Researcher: The binder covers a largely helical surface of Faecalicoccus phosphopantetheine adenylyltransferase, where leucines and methionines lie beside polar residues and neighbouring loops.

The target is: MKKACFCGTFDPVTQGHLDLIQRATRLFDEVVVVIGVNSDKHTMFPLDQRKKWLEESLKDLCHVTVQAHAGLATEICKEIKANVLIRGVRNGVDLEYEKNMAAMNHLLDPSIETVILLASEDKMHCSSSNVREFLRYNRDVSQMVPACVAKDLKEGGKA

The starting minibinder is: QPYDDVDPREVAPEIPDDLDVEMHASGPVPPFDDDDFRGRRMVFFVVRDADGRLRAILQVFIDRDGNVEYKIIRL

Structure prediction before any mutation:
Amino acid sequence: MKKACFCGTFDPVTQGHLDLIQRATRLFDEVVVVIGVNSDKHTMFPLDQRKKWLEESLKDLCHVTVQAHAGLATEICKEIKANVLIRGVRNGVDLEYEKNMAAMNHLLDPSIETVILLASEDKMHCSSSNVREFLRYNRDVSQMVPACVAKDLKEGGKA
Amino acid sequence: QPYDDVDPREVAPEIPDDLDVEMHASGPVPPFDDDDFRGRRMVFFVVRDADGRLRAILQVFIDRDGNVEYKIIRL
Repeated sequence: MKKACFCGTFDPVTQGHLDLIQRATRLFDEVVVVIGVNSDKHTMFPLDQRKKWLEESLKDLCHVTVQAHAGLATEICKEIKANVLIRGVRNGVDLEYEKNMAAMNHLLDPSIETVILLASEDKMHCSSSNVREFLRYNRDVSQMVPACVAKDLKEGGKA
Repeated sequence: QPYDDVDPREVAPEIPDDLDVEMHASGPVPPFDDDDFRGRRMVFFVVRDADGRLRAILQVFIDRDGNVEYKIIRL
């Protein structure tokens, strides 16, 4: 049985993340979505909010769970018994970074494979960084994020 | 090229002198969904004993102003 770990900050979770996670469920028997908690002071949204949004957004996907972990990706994979770490990339700059991280992770634990999924072209604008930028300029993000996120953001202001 | 000038022993003097420290990789940061460190570069080094066994990884992060942060992952 193949279990994969999909790690990210999810600040907030986006339609880009949902697309990648949904596609991962077609490749693996189980996907654990992990919120990294290594630097909480750099996030726009608190951890409990980001986790609630993920859980609600992913509730209808079979064999997908959400956890929050600090520490190294390889240590997290070992703890949850996942042999695959999934990363998403948009472009060559992302790929260069992810290749370097995969090399480090392989040195730490050769039993863990990194699988890279390419972002879908129609979802590239749906990144968390773009969402946060739009929010800073009071722009509508409802098409870039899951419905539960869009709903909560409207309660804080109109889009 | 600019990140090739990082001296890991100046950055992390606590690494024992009897261990071998070698640059393994470098590249831009951040990745796809974490842009808080935009413009930073990462250099990482492998730290091995005399038998070639991996003992630690040193990660060095360098911002545009030349400020350095590092983390040592010990095995």

Modeller: Every structure and binding effect here is inferred by computation, not observed.

Researcher: The first round gives the binder isoleucine in place of Pro31, glutamine in place of Phe32 and phenylalanine in place of Ile73. What happens?

Modeller: On the target, the proline meets Tyr97, the original phenylalanine Gly88 and Arg90, and the original isoleucine Leu72. Predicted affinity is about unchanged, so the start remains the running best. Gln32 makes a backbone hydrogen bond to target Ser129 and Phe73 reaches target Met104, but losses, including packing against target Met101, may cancel these gains.

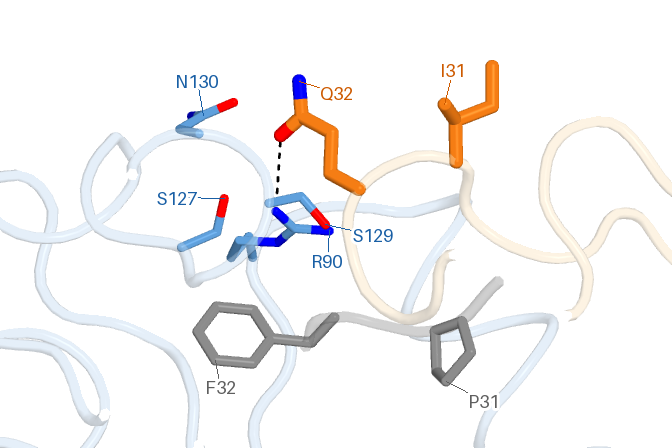
Glutamine in place of Phe32 and isoleucine in place of Pro31 near target Arg90 and Ser129, with old side chains gray, new ones orange and target residues blue. Dashes in these pictures mark polar contacts in a single prediction; the text counts only contacts that most of the models share.

Researcher: What about valine in place of Ala25, isoleucine in place of Phe32, glutamine in place of Asp34 and isoleucine in place of Arg48?

Modeller: Ala25 rests on target Asn100 and Phe32 on the target's Arg90 loop; Arg48 grazes target Leu107, and Asp34 has no regular partner. The set is predicted to diminish binding. No reliable pose emerges to explain why.

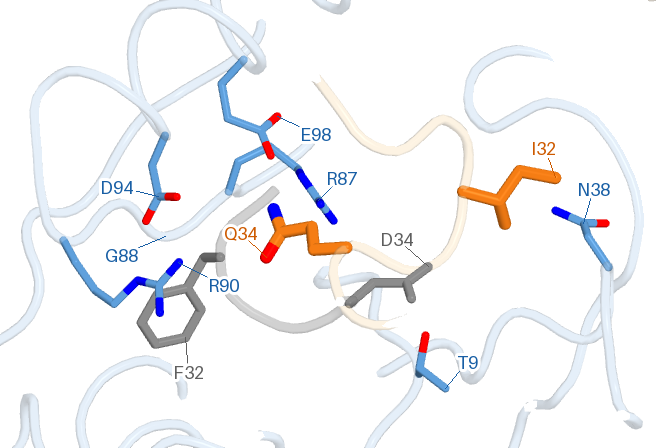
Isoleucine in place of Phe32 and glutamine in place of Asp34, with target Thr9 and Arg90.

Researcher: And isoleucine in place of Pro28, with asparagine in place of Asp35?

Modeller: Pro28 lies against target Val93 and Glu96, while Asp35 forms a salt bridge with target Arg132. The pair is expected to hurt. Placement is uncertain, though losing the charge might contribute.

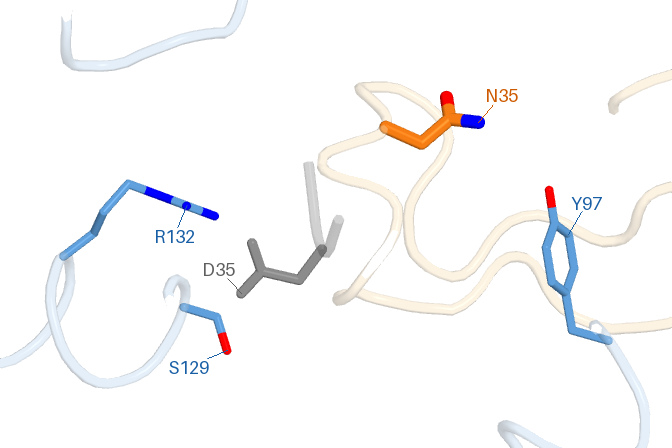
Asparagine in place of Asp35, with target Ser129 and Arg132.

Researcher: Glutamine in place of Pro31, valine in place of Phe44 and leucine in place of Ile73?

Modeller: Phe44, on the second strand, covers target Asn100, Ala103 and Met104; the others meet target Tyr97 and Leu72. This is a poorer predicted binder, without a dependable pose. Valine may be too small to replace the ring.

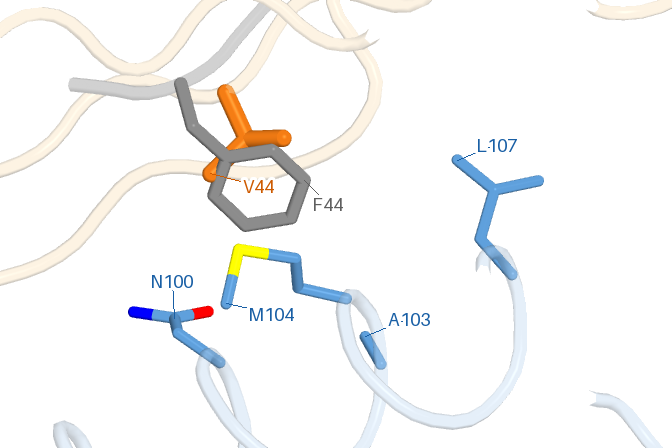
Valine in place of Phe44, with target Asn100, Ala103 and Met104.

Researcher: Phenylalanine in place of Pro28, leucine in place of Pro31, glutamine in place of Phe32 and glutamate in place of Leu54?

Modeller: Their target partners include Val93, Tyr97, Arg90 and Leu107, respectively. Predicted affinity decreases. The arrangement is unresolved, but charge beside a leucine is one possible cost.

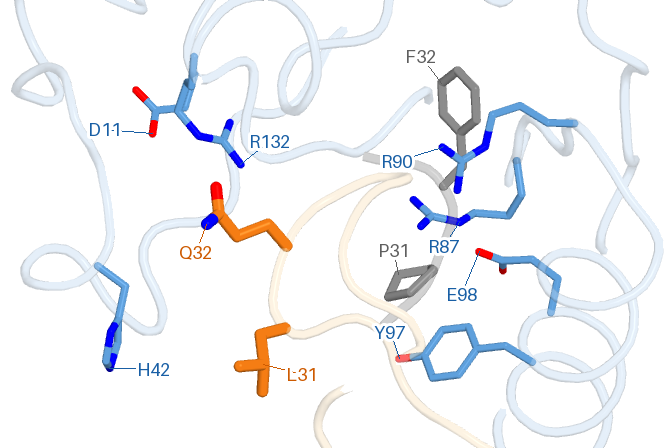
Glutamine in place of Phe32 and leucine in place of Pro31, with target Arg90 and Tyr97.

Researcher: What does leucine in place of Val29 do alone?

Modeller: Val29, on the first strand, sits against target Tyr97. The mutation is expected to hurt. No convincing pose results; perhaps the strand needs valine's compact, branched shape.

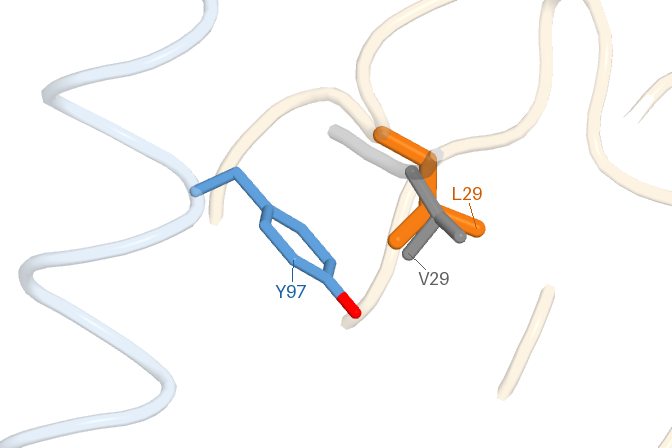
Leucine in place of Val29, with target Tyr97.

Researcher: Leucine in place of His24, methionine in place of Phe37, arginine in place of Leu54 and valine in place of Ile73?

Modeller: His24 and Leu54 touch target Leu107, Ile73 touches target Leu72, and Phe37 has no lasting contact. Predicted affinity decreases, and uncertain docking leaves the cause open.

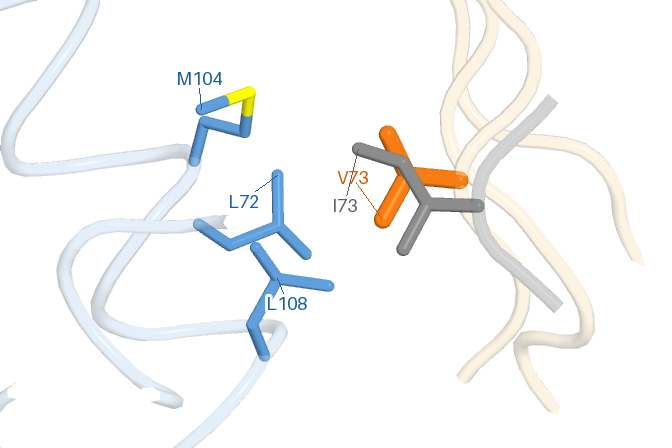
Valine in place of Ile73, with target Leu72, Met104 and Leu108.

Researcher: Lysine in place of Leu75?

Modeller: This terminal leucine leans on target Leu108. The mutation is predicted to boost binding and enters the running best. Lysine hydrogen-bonds to that residue's backbone, suggesting that a donor suits this edge of the hydrophobic patch.

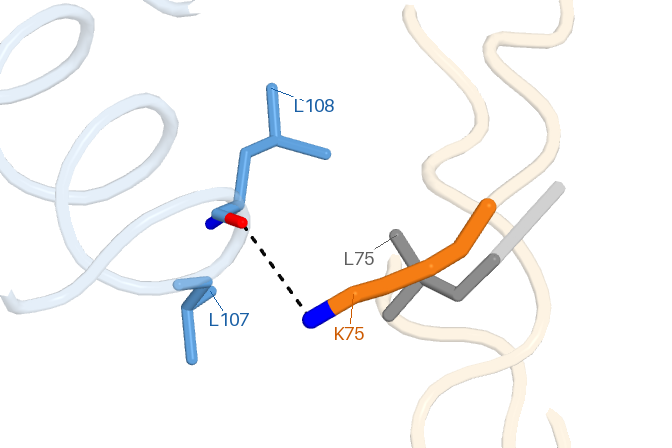
Lysine in place of Leu75, with target Leu107 and Leu108.

Researcher: Phenylalanine in place of His24, glutamine in place of Asp35, tyrosine in place of Ile57 and leucine in place of Ile73?

Modeller: His24 and the isoleucines together cover target Leu72, Met104, Leu107 and Leu108; Asp35 now only brushes target Ser129 and Arg132. This is a far poorer predicted binder. There is no trustworthy pose, though tyrosine might crowd the patch.

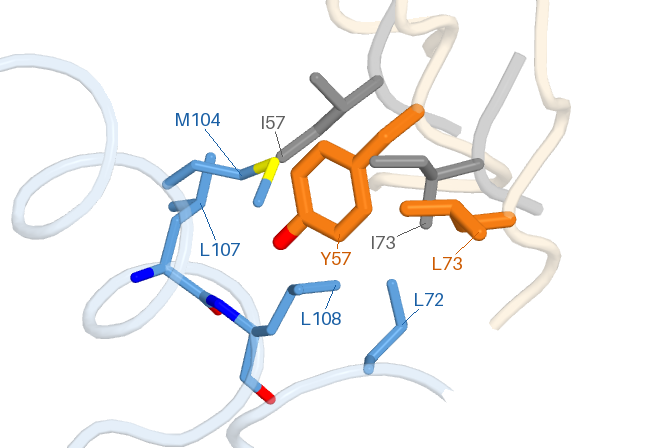
Tyrosine in place of Ile57 and leucine in place of Ile73, with target Met104 and Leu108.

Researcher: Leucine in place of Met42 and alanine in place of Phe44?

Modeller: Met42 meets target Met101, and Phe44 spans the target helix from Asn100 to Leu107. The modelled interface deteriorates. Leu42 only skims the target and Ala44 retains just target Met104. Lost hydrophobic coverage probably outweighs a new contact between binder Asp36 and target Lys41.

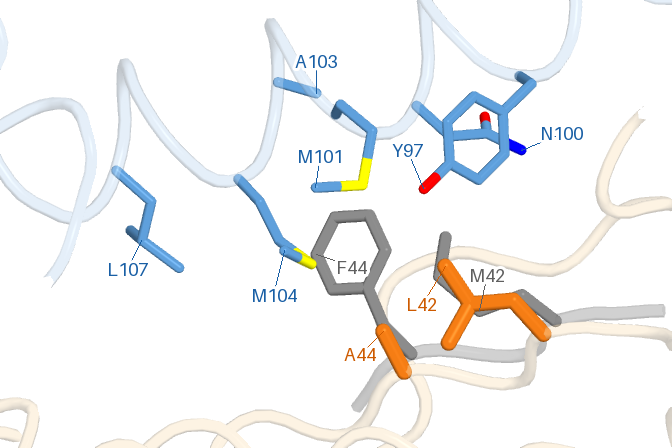
Alanine in place of Phe44 and leucine in place of Met42, with target Met101 and Met104.

Researcher: Proline in place of Ser26?

Modeller: Ser26 makes a backbone hydrogen bond to target Asn100. Predicted affinity decreases sharply, with no settled pose. Proline lacks an amide hydrogen and restricts the backbone, so it may disrupt the first strand.

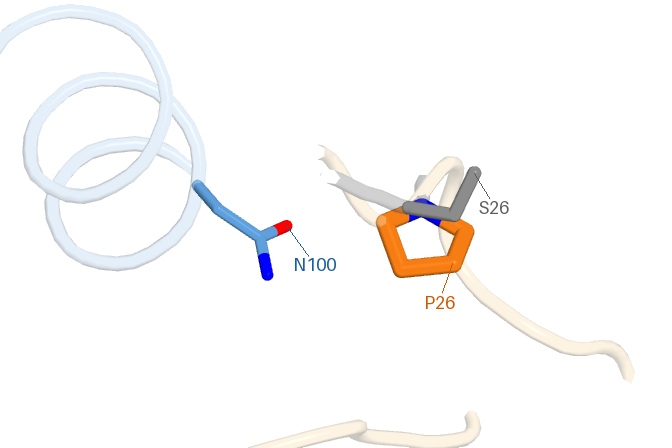
Proline in place of Ser26, with target Asn100.

Researcher: Lysine in place of Pro31, serine in place of Phe32 and arginine in place of Lys71?

Modeller: In the running best, only Phe32 of these keeps any contact, grazing target Arg90, Ser127 and Ser129. The set is expected to help and is carried forward. Lys31 brushes target Ser129, the other two lack stable partners, and binder Leu54 gains target Leu108. These contacts offer no clear explanation.

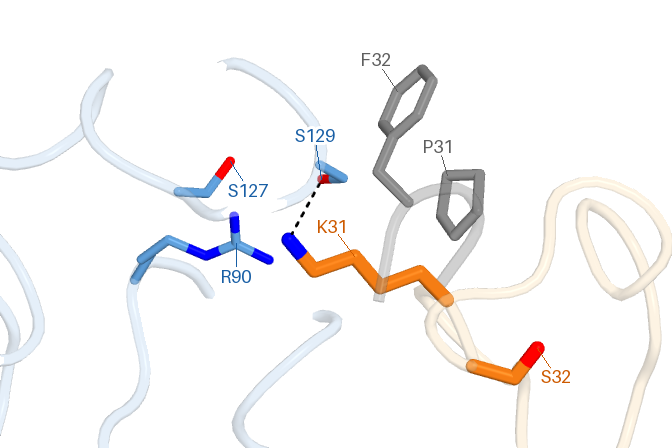
Serine in place of Phe32 and lysine in place of Pro31, with target Arg90 and Ser129.

Researcher: Serine in place of Ala25, glycine in place of Asp35, alanine in place of Arg38 and valine in place of Ile62?

Modeller: Only Ala25 has a consistent partner, target Asn100. Predicted affinity increases, and all four are kept. Ser25 hydrogen-bonds to that asparagine, Gly35 grazes target Lys41, and binder His24 loses target Leu107. Pairing a hydroxyl with an amide plausibly helps, but its effect is not isolated.

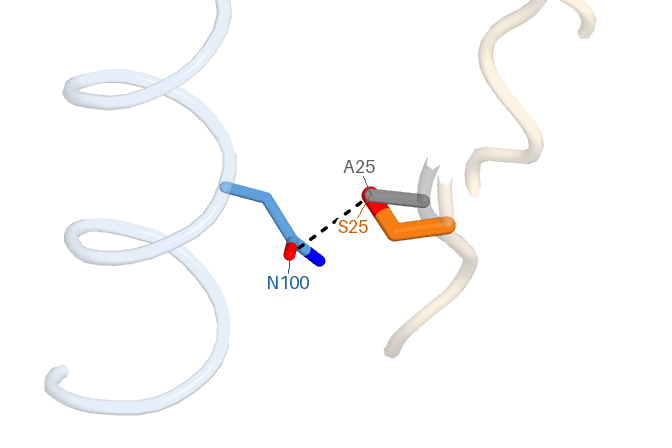
Serine in place of Ala25, with target Asn100.

Researcher: Proline in place of Val29, alanine in place of Val46, and asparagine in place of both Leu54 and Gln59?

Modeller: Val29 meets target Tyr97, Val46 skims target Leu107, Leu54 covers target Leu107 and Leu108, and Gln59 meets target Met104. The modelled interface deteriorates greatly. The binder shifts: Ala46 and His24 settle against target Leu107, but Asn54 misses target Leu108, positions 29 and 59 loosen, and binder Pro30 and Asp34 lose contacts. Those scattered losses probably dominate.

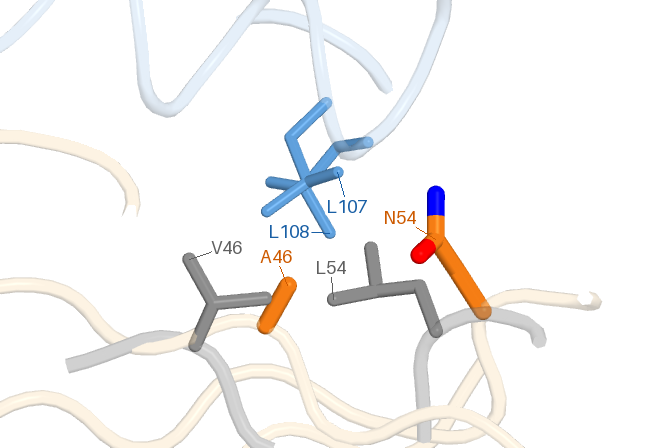
Asparagine in place of Leu54 and alanine in place of Val46, with target Leu107 and Leu108.

Researcher: Leucine in place of Gln59 and lysine in place of Arg71?

Modeller: Gln59, on the third strand, lies against target Met104; Arg71 has no regular partner. This is a better predicted binder and becomes the running best. Leu59 keeps the contact, while the restored lysine stays free. A nonpolar neighbour likely suits methionine better, although the mutations are not separated.

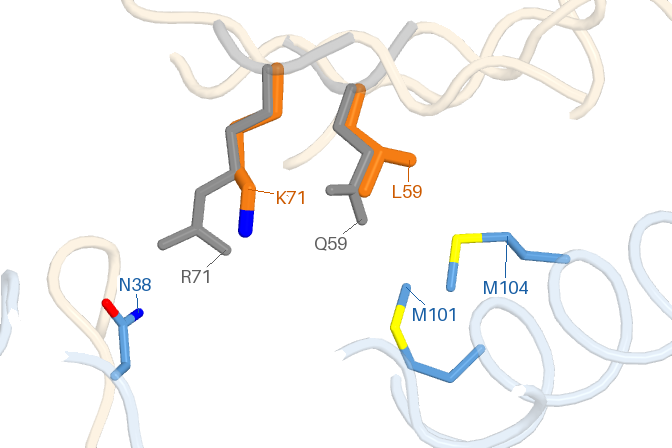
Leucine in place of Gln59 and lysine in place of Arg71, with target Met101 and Met104.

Researcher: And proline in place of Ser26 on this background?

Modeller: Ser26 now only brushes target Glu96 and Asn100. The mutation is predicted to diminish binding greatly. Binder Ser25 gains a backbone hydrogen bond to target Asn100, but binder Pro28 loses target Val93, and binder Phe44 loses target Ala103 and Leu107. Both proline results suggest that strand geometry matters.

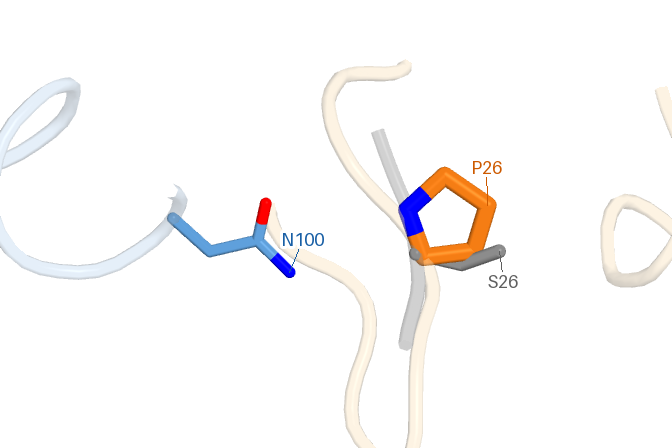
Proline in place of Ser26, with target Asn100.

Researcher: Which design is best overall?

Modeller: The one that gains Leu59 and retains Ser26, a far better predicted binder than the start: QPYDDVDPREVAPEIPDDLDVEMHSSGPVPKSDDGDFAGRRMVFFVVRDADGRLRAILLVFVDRDGNVEYKIIRK

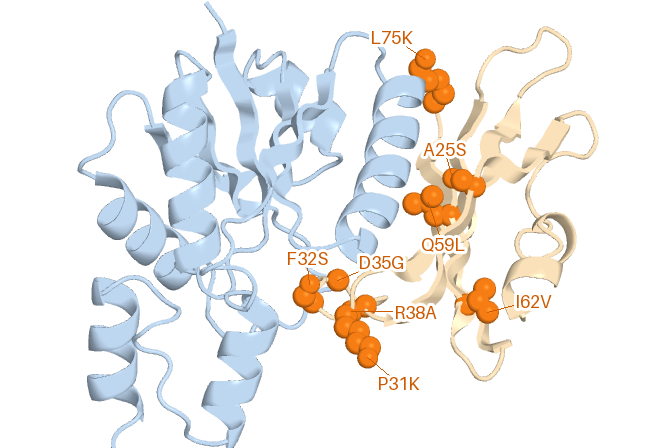
The final complex, with the target pale blue, the binder pale orange and side chains differing from the start as orange spheres.

Researcher: What does this target want from a binder?

Modeller: The predictions favor hydrophobic coverage of target Met101, Met104, Leu107 and Leu108, supplied by the binder's aromatic Phe44 and nonpolar Met42, Leu54, Ile57, Leu59 and Ile73. The binder's compact Pro28, Val29 and Pro30 fit around target Val93 and Tyr97.

Polar groups suit the margins. In the final model, binder Ser25 and Ser32 hydrogen-bond to target Asn100 and Arg90, respectively, and binder Asp34 pairs with target Arg132. Lysine is favored over leucine at binder position 75.

The predictions argue against proline at binder position 26 and leucine at 29. Less certainly, because those mutations come in groups, they also disfavor shrinking Phe44 or making Leu54 polar.